# Fitting a minibinder to a mixed polar and nonpolar site

The site on this pyridoxamine 5'-phosphate oxidase family protein from Actinomycetes poses a problem of mixed chemistry. Its strands present valine and isoleucine close to arginine, glutamate and threonine, so a binder must cover nonpolar surface without stranding polar groups away from water. The structures and the changes in binding described here all come from computation, not from experiment.

Target sequence: MKAPQRSAQRFDHAGLEILDAADCLKLMQTVPIGRIVFTEGGLPTVRPVNFTIDGETVVFCTADGDKYRAAERGDIVAFETDSIDAVSQTGWTVTVVGHLSRLTDAETTDVSLDLPARSWVPGRWPHFIRLTVESLRGRRVMIWPPPGDDALLGDRNGQRDES

Starting binder, 84 residues: SLAAAFAAGDDDLDTQLRIYIYVFQGSREEADDLLNLRRNGDNPADFFREFFADDPNEFRLFIEFARQFGGDDPEFQEFLRQLQ

Predicted complex (target, then binder):
Amino acid sequence: MKAPQRSAQRFDHAGLEILDAADCLKLMQTVPIGRIVFTEGGLPTVRPVNFTIDGETVVFCTADGDKYRAAERGDIVAFETDSIDAVSQTGWTVTVVGHLSRLTDAETTDVSLDLPARSWVPGRWPHFIRLTVESLRGRRVMIWPPPGDDALLGDRNGQRDES
Amino acid sequence: SLAAAFAAGDDDLDTQLRIYIYVFQGSREEADDLLNLRRNGDNPADFFREFFADDPNEFRLFIEFARQFGGDDPEFQEFLRQLQ
Repeated sequence: MKAPQRSAQRFDHAGLEILDAADCLKLMQTVPIGRIVFTEGGLPTVRPVNFTIDGETVVFCTADGDKYRAAERGDIVAFETDSIDAVSQTGWTVTVVGHLSRLTDAETTDVSLDLPARSWVPGRWPHFIRLTVESLRGRRVMIWPPPGDDALLGDRNGQRDES
Repeated sequence: SLAAAFAAGDDDLDTQLRIYIYVFQGSREEADDLLNLRRNGDNPADFFREFFADDPNEFRLFIEFARQFGGDDPEFQEFLRQLQ
């Protein structure tokens, strides 16, 4: 699934609302930090990154040479981001799977205004990396409600366009 | 959380399988079902075929992700072979 399509609202086996692709992309634009999930020498690794959304891709920068080399190879990785709003007692999580690539210098100029450029480790020049969105999945989540109350209300069945 | 998924399993394959469920937005119930299936000696590859049954392109992407993510552990290589 590469391009988002509007679909009927659905719920997973645990009763969490399944977000459609357009809602996933909109929600991702509301937070600045996500997590790249990959492997180093067979060991799972998670690294936080500042990111922005550019069309149907995730763009981030890093001083980390290992992520740069992964982009040169065109590695497949996962990326996750989320938000929790204690006031509304709701939140969401989105995961992306896809392939990395390096941005050209021209592409870097276009996207660099959306990312903090000068907060990285001294002596390391930032690398700009694109993750093409090939699998996009998201869920609306609830902050743990008081026992026994909200679970009795049952599923909501309806279409929503969240923005 | 993702950090909890990394901490959960007793061996490399169990850890990998939980990460795959988390990455592809599976529920905790589905992760528990998968691990119980393994404890009973059943084939985890069949679980993932059912998990991705509605989206063959995403299943192919999952296989590629798993191949790159899991490294050269023999039990994991056997799991990959059974997926195909």

Each mutant is compared with the parent, the best design up to that point. Residues belong to the binder unless identified as the target's.

## 1. Positions 24, 25, 57 and 58

Changing phenylalanine 24 to leucine, glutamine 25 to asparagine, asparagine 57 to glutamine and glutamate 58 to phenylalanine makes the modelled interaction far weaker. No reliable pose emerges. In the parent, Phe24 rests on target Val97, Gln25 hydrogen-bonds to target Thr95, and Glu58 forms a salt bridge with target Arg137. Phenylalanine cannot supply that charge, one plausible cause among several.

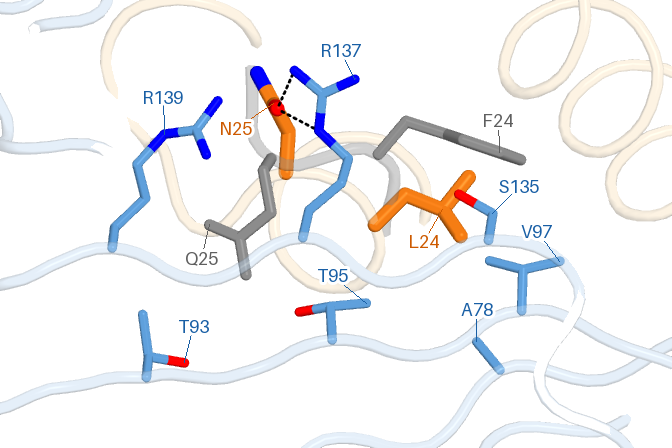
Glutamine 25 to asparagine and phenylalanine 24 to leucine near target Thr95, Val97 and Arg137, with old side chains gray, new ones orange and target residues blue. Only one of the repeated predictions is pictured each time, with dashes for its possible hydrogen bonds; a bond that most other predictions lack is treated as absent in the text.

## 2. Positions 16, 22, 61 and 65

With glutamine 16 to threonine, tyrosine 22 to leucine, leucine 61 to lysine and phenylalanine 65 to serine, predicted affinity is much lower. The pose becomes uncertain. From helix 5, the parent's Leu61 covers target Ile76 and Val97, while Phe65 covers target Ile76, Val77 and Ala78. A charge and a small hydroxyl probably suit this nonpolar patch poorly.

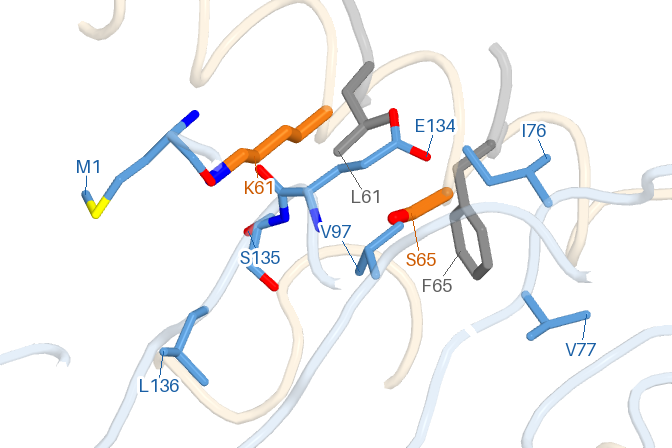
Leucine 61 to lysine and phenylalanine 65 to serine, overlaid on the parent's pose near target Ile76, Val77 and Val97.

## 3. Positions 3 and 59

Alanine 3 to glutamate with phenylalanine 59 to tyrosine strengthens the modelled interaction, and this mutant becomes the parent. Neither position touches the target consistently, before or after, and Leu2 loses contact with target Val37. The contacts leave the gain unexplained.

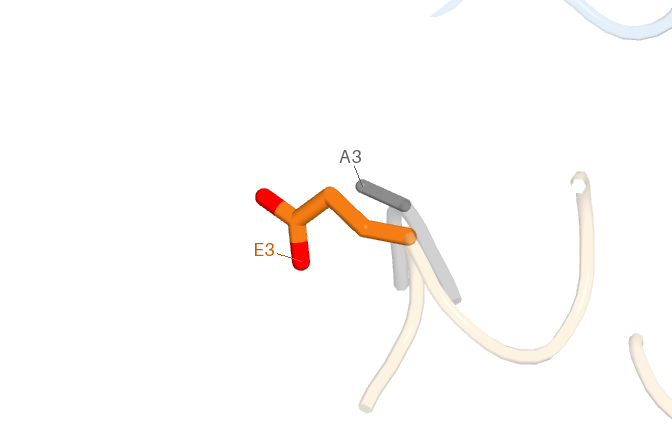
Alanine 3 to glutamate, with no target residue near enough to draw.

## 4. Positions 25 and 65

Glutamine 25 to asparagine and phenylalanine 65 to histidine together lower predicted affinity sharply. The binder cannot be placed reliably. Asparagine keeps the amide but is a carbon shorter, and may not reach target Thr95 from its loop. Histidine keeps a ring but brings polar nitrogens to the patch around target Ile76 and Val97. Either could be responsible.

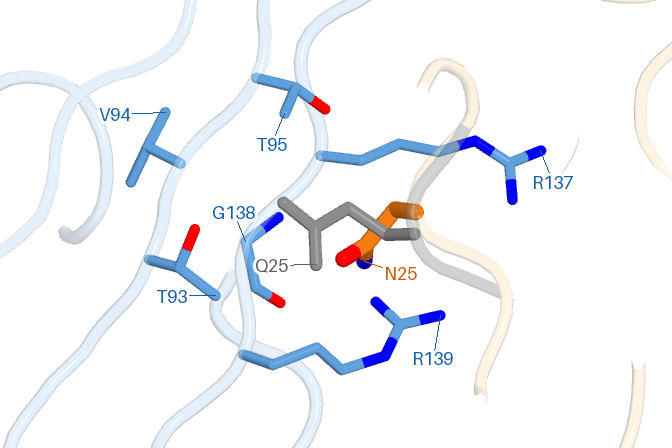
Glutamine 25 to asparagine, overlaid on the parent's pose beside target Thr95, Arg137 and Arg139.

## 5. Positions 61, 64, 65 and 69

A mutant combining leucine 61 to asparagine, glutamate 64 to glutamine, phenylalanine 65 to glycine and phenylalanine 69 to aspartate has a far weaker modelled interaction. No dependable pose remains. Besides removing the hydrophobic side chains at 61 and 65, it puts a charge where Phe69 lies against target Val37, Phe38 and Pro44. Lost nonpolar burial is a likely cause, and glycine may also loosen helix 5.

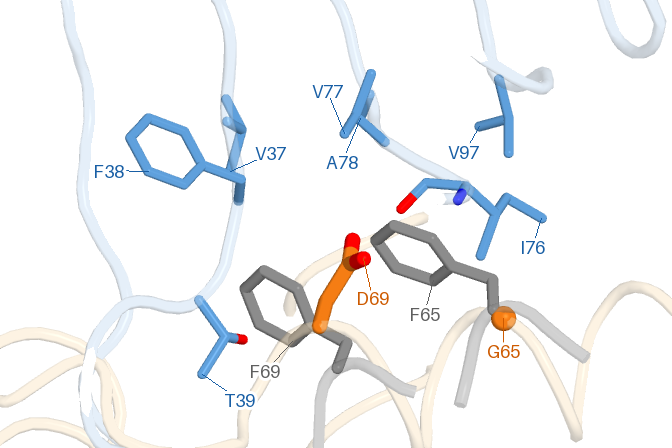
Phenylalanine 69 to aspartate and phenylalanine 65 to glycine, overlaid on the parent's pose near target Val37, Phe38 and Ile76.

## 6. Positions 6, 24, 25 and 52

After phenylalanine 6 to arginine, phenylalanine 24 to leucine, glutamine 25 to isoleucine and phenylalanine 52 to valine, predicted affinity is far lower. The placement is again unresolved. Isoleucine has no side-chain group to hydrogen-bond with target Thr95, and arginine brings charge to where Phe6 meets target Pro44 and Val46. Both may contribute.

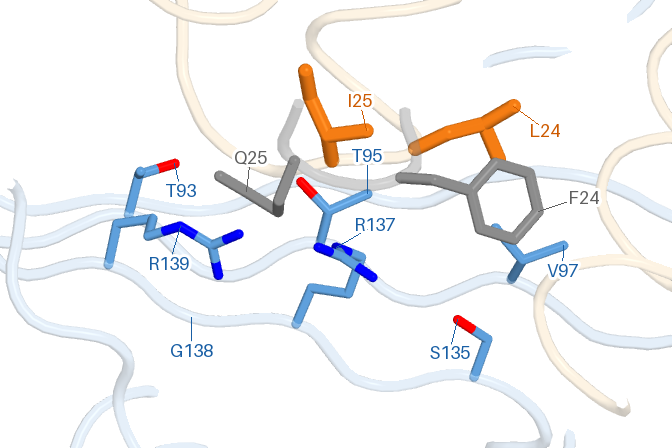
Glutamine 25 to isoleucine and phenylalanine 24 to leucine near target Thr95, Val97 and Arg137.

## 7. Positions 6 and 40

Phenylalanine 6 to leucine with asparagine 40 to arginine leaves predicted affinity about the same, so the parent stays. Leu6, in helix 1, keeps contact with target Val46 but loses target Pro44, while position 40 remains off the interface. A smaller hydrophobic side chain appears sufficient at position 6.

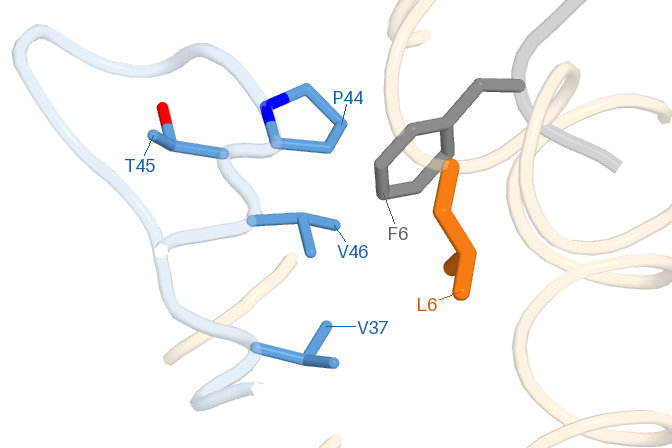
Phenylalanine 6 to leucine beside target Pro44 and Val46.

## 8. Positions 6, 22, 25 and 42

When the replacements are phenylalanine 6 to leucine, tyrosine 22 to histidine, glutamine 25 to methionine and aspartate 42 to glycine, the modelled interaction gets weaker. The binder shifts. Met25 only grazes target Arg137, giving up the glutamine's hydrogen bonds to target Thr95 and Arg139. Since Leu6 is tolerated in mutant 7 and positions 22 and 42 make little or no contact, the lost amide is the leading suspect.

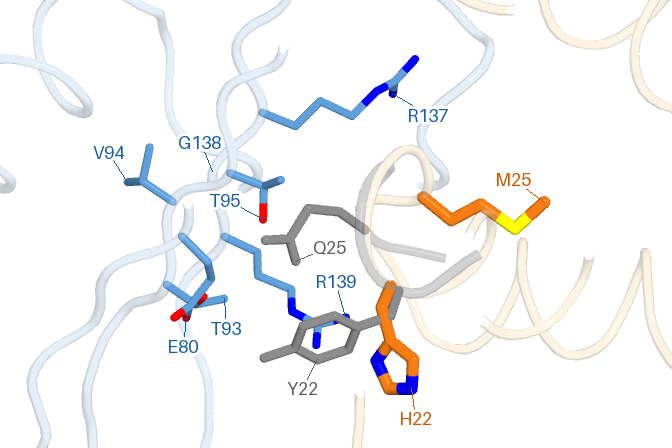
Glutamine 25 to methionine and tyrosine 22 to histidine near target Glu80, Thr95 and Arg137.

## 9. Positions 16, 20, 22 and 27

Glutamine 16 to valine, tyrosine 20 to leucine, tyrosine 22 to histidine and serine 27 to threonine give higher predicted affinity, and all pass into the new parent. Marginal contacts become definite: Val16 in helix 2 settles against target Pro44, His22 hydrogen-bonds to target Glu80, and Thr27 meets the target loop at His13 and Ala14. Leu20 stays off the interface, while Gln68 gains a backbone hydrogen bond to target Thr39.

Valine suits proline's nonpolar ring, and histidine can donate a hydrogen bond to a carboxylate. The credit cannot be divided, however, and His22 lacks that bond in mutant 8.

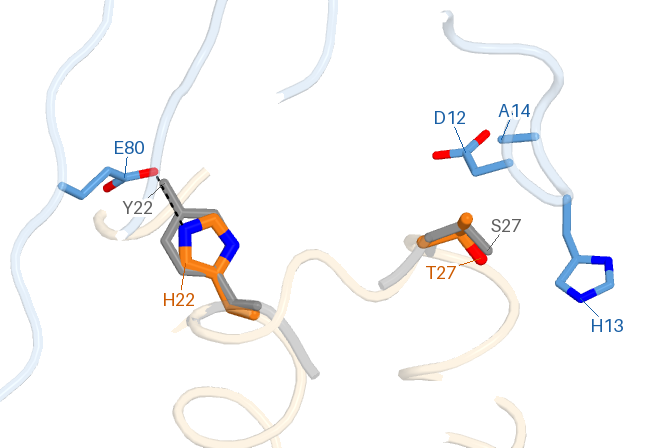
Serine 27 to threonine and tyrosine 22 to histidine with target His13, Ala14 and Glu80.

## 10. Positions 2, 24, 27 and 58

Leucine 2 to isoleucine, phenylalanine 24 to asparagine, threonine 27 to phenylalanine and glutamate 58 to leucine greatly weaken the modelled interaction. No trustworthy pose is found. Leu58 can reproduce neither the salt bridge to target Arg137 nor the hydrogen bond to target Ser135, and Asn24 offers target Val97 little nonpolar cover. These losses may matter more than reshaping Leu2, which touches target Val37 and Val46.

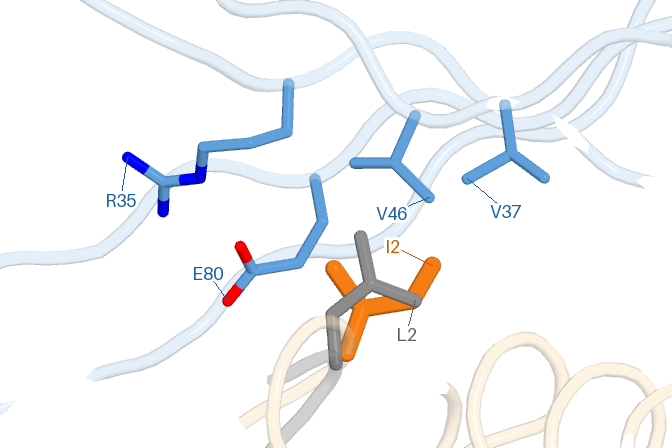
Leucine 2 to isoleucine near target Val37, Val46 and Glu80.

## 11. Positions 15 and 28

With threonine 15 to glutamate and arginine 28 to proline, the modelled interaction is essentially unchanged, and neither is kept. Glu15 gives up only a glancing contact with target Pro44, and position 28 has no lasting contact in either form, which probably explains the tolerance.

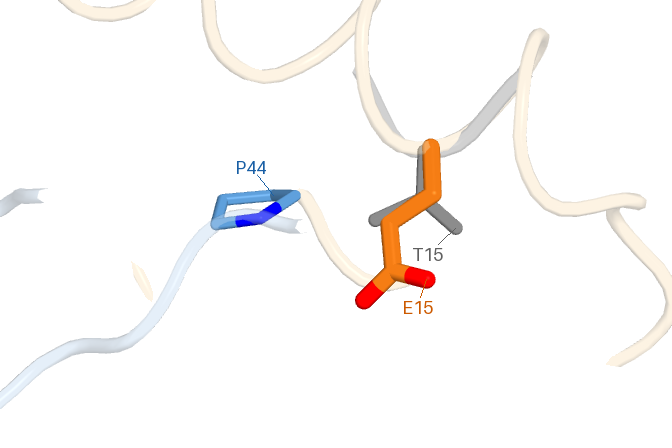
Threonine 15 to glutamate near target Pro44.

## 12. Positions 37 and 57

Leucine 37 to arginine and asparagine 57 to aspartate make no appreciable difference to predicted affinity, and the parent is retained. Neither position engages the target, so the new charges presumably have nothing there to attract or repel.

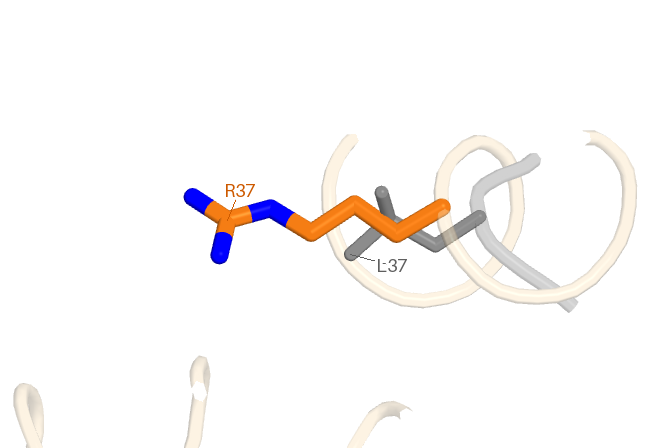
Leucine 37 to arginine, too far from the target for any of its residues to appear.

## 13. Positions 2, 58, 61 and 69

For leucine 2 to valine, glutamate 58 to leucine, leucine 61 to methionine and phenylalanine 69 to histidine, predicted affinity falls steeply. The pose is indeterminate. Methionine remains hydrophobic, but the charge facing target Arg137 is gone again, and a polar ring replaces Phe69, now lying against target Thr39, Leu43 and Pro44. Individual costs cannot be separated.

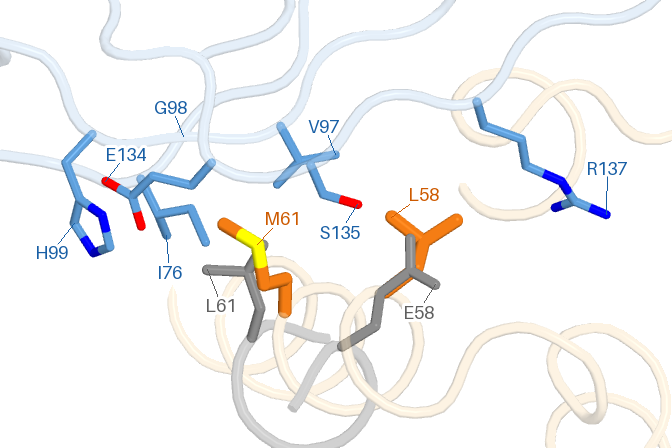
Leucine 61 to methionine and glutamate 58 to leucine near target Val97, Ser135 and Arg137.

## 14. Positions 61 and 68

Leucine 61 to valine with glutamine 68 to aspartate yields a weaker modelled interaction. Val61 still touches target Val97 and Glu134 but no longer target Ile76 or Ser135. Asp68 loses the hydrogen bonds to target Thr39 and to the backbone of target Ile76, and His22 loses its bond to target Glu80. Both new side chains are shorter, suggesting that reach matters along helix 5.

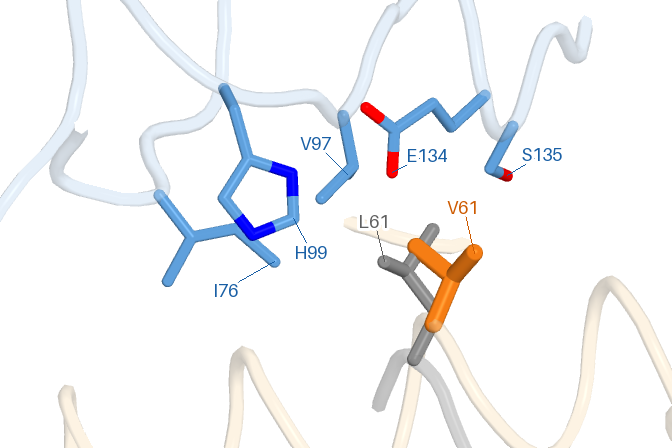
Leucine 61 to valine among target Ile76, Val97, Glu134 and Ser135.

## 15. Positions 25, 30, 58 and 64

Glutamine 25 to methionine, glutamate 30 to tyrosine, glutamate 58 to glutamine and glutamate 64 to glutamine leave predicted affinity much lower. Gln58 still hydrogen-bonds to target Ser135 but lacks the salt bridge to target Arg137. Gln64 loses the hydrogen bond to target His99, and Met25 those to target Thr95 and Arg139. These polar losses apparently outweigh Tyr30's closer contact with target His13 and a new salt bridge between Glu3 and target Arg35.

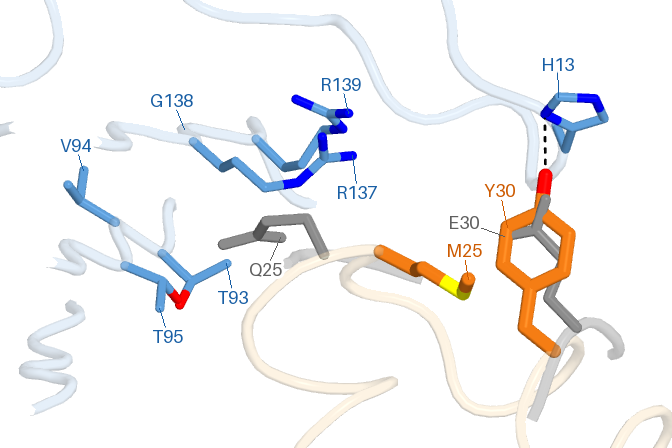
Glutamine 25 to methionine and glutamate 30 to tyrosine near target His13, Thr95 and Arg137.

## 16. Positions 16, 52, 61 and 64

Changing valine 16, phenylalanine 52, leucine 61 and glutamate 64 each to tyrosine makes the modelled interaction much weaker. No convincing pose results. Bulky rings at 61 and 64 may crowd the surface around target Ile76, and Tyr64 removes the carboxylate that pairs with target His99.

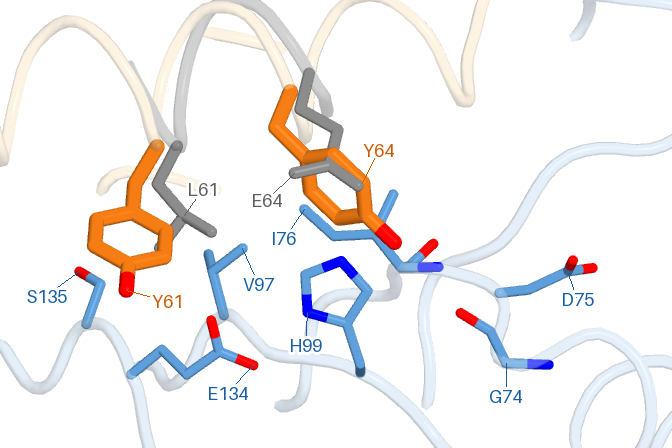
Leucine 61 to tyrosine and glutamate 64 to tyrosine, overlaid on the parent's pose near target Ile76, Val97 and His99.

## What the target wants from a binder

The best design is mutant 9, which also carries the replacements of mutant 3. Its predicted affinity is far higher than the starting binder's, and its interface is modelled with confidence.

Final sequence: SLEAAFAAGDDDLDTVLRILIHVFQGTREEADDLLNLRRNGDNPADFFREFFADDPNEYRLFIEFARQFGGDDPEFQEFLRQLQ

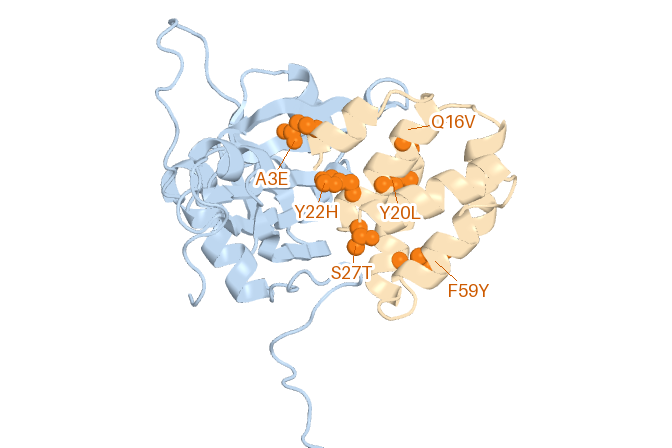
The final complex, with the target pale blue, the binder pale orange and side chains that differ from the start as orange spheres.

Because replacements always come in groups, preferences at single positions are inferences. The predictions favor a hydrophobic centre, with Phe24, Leu61 and Phe65 covering the patch around target Ile76, Ala78 and Val97, and Phe69 beside target Leu43 and Pro44. Around it they favor well-matched polar partners: Gln25 for target Thr95, Glu58 for target Arg137 and Ser135, Glu64 for target His99, and Gln68 for the backbone of target Ile76. At the margins, Val16, His22 and Thr27 accompany a predicted gain, and position 6 accepts leucine or phenylalanine.

The changes to avoid, on these predictions, are putting polar, shorter or bulkier side chains in the hydrophobic centre, shortening or removing the amides at 25 and 68, and neutralising the carboxylates at 58 and 64.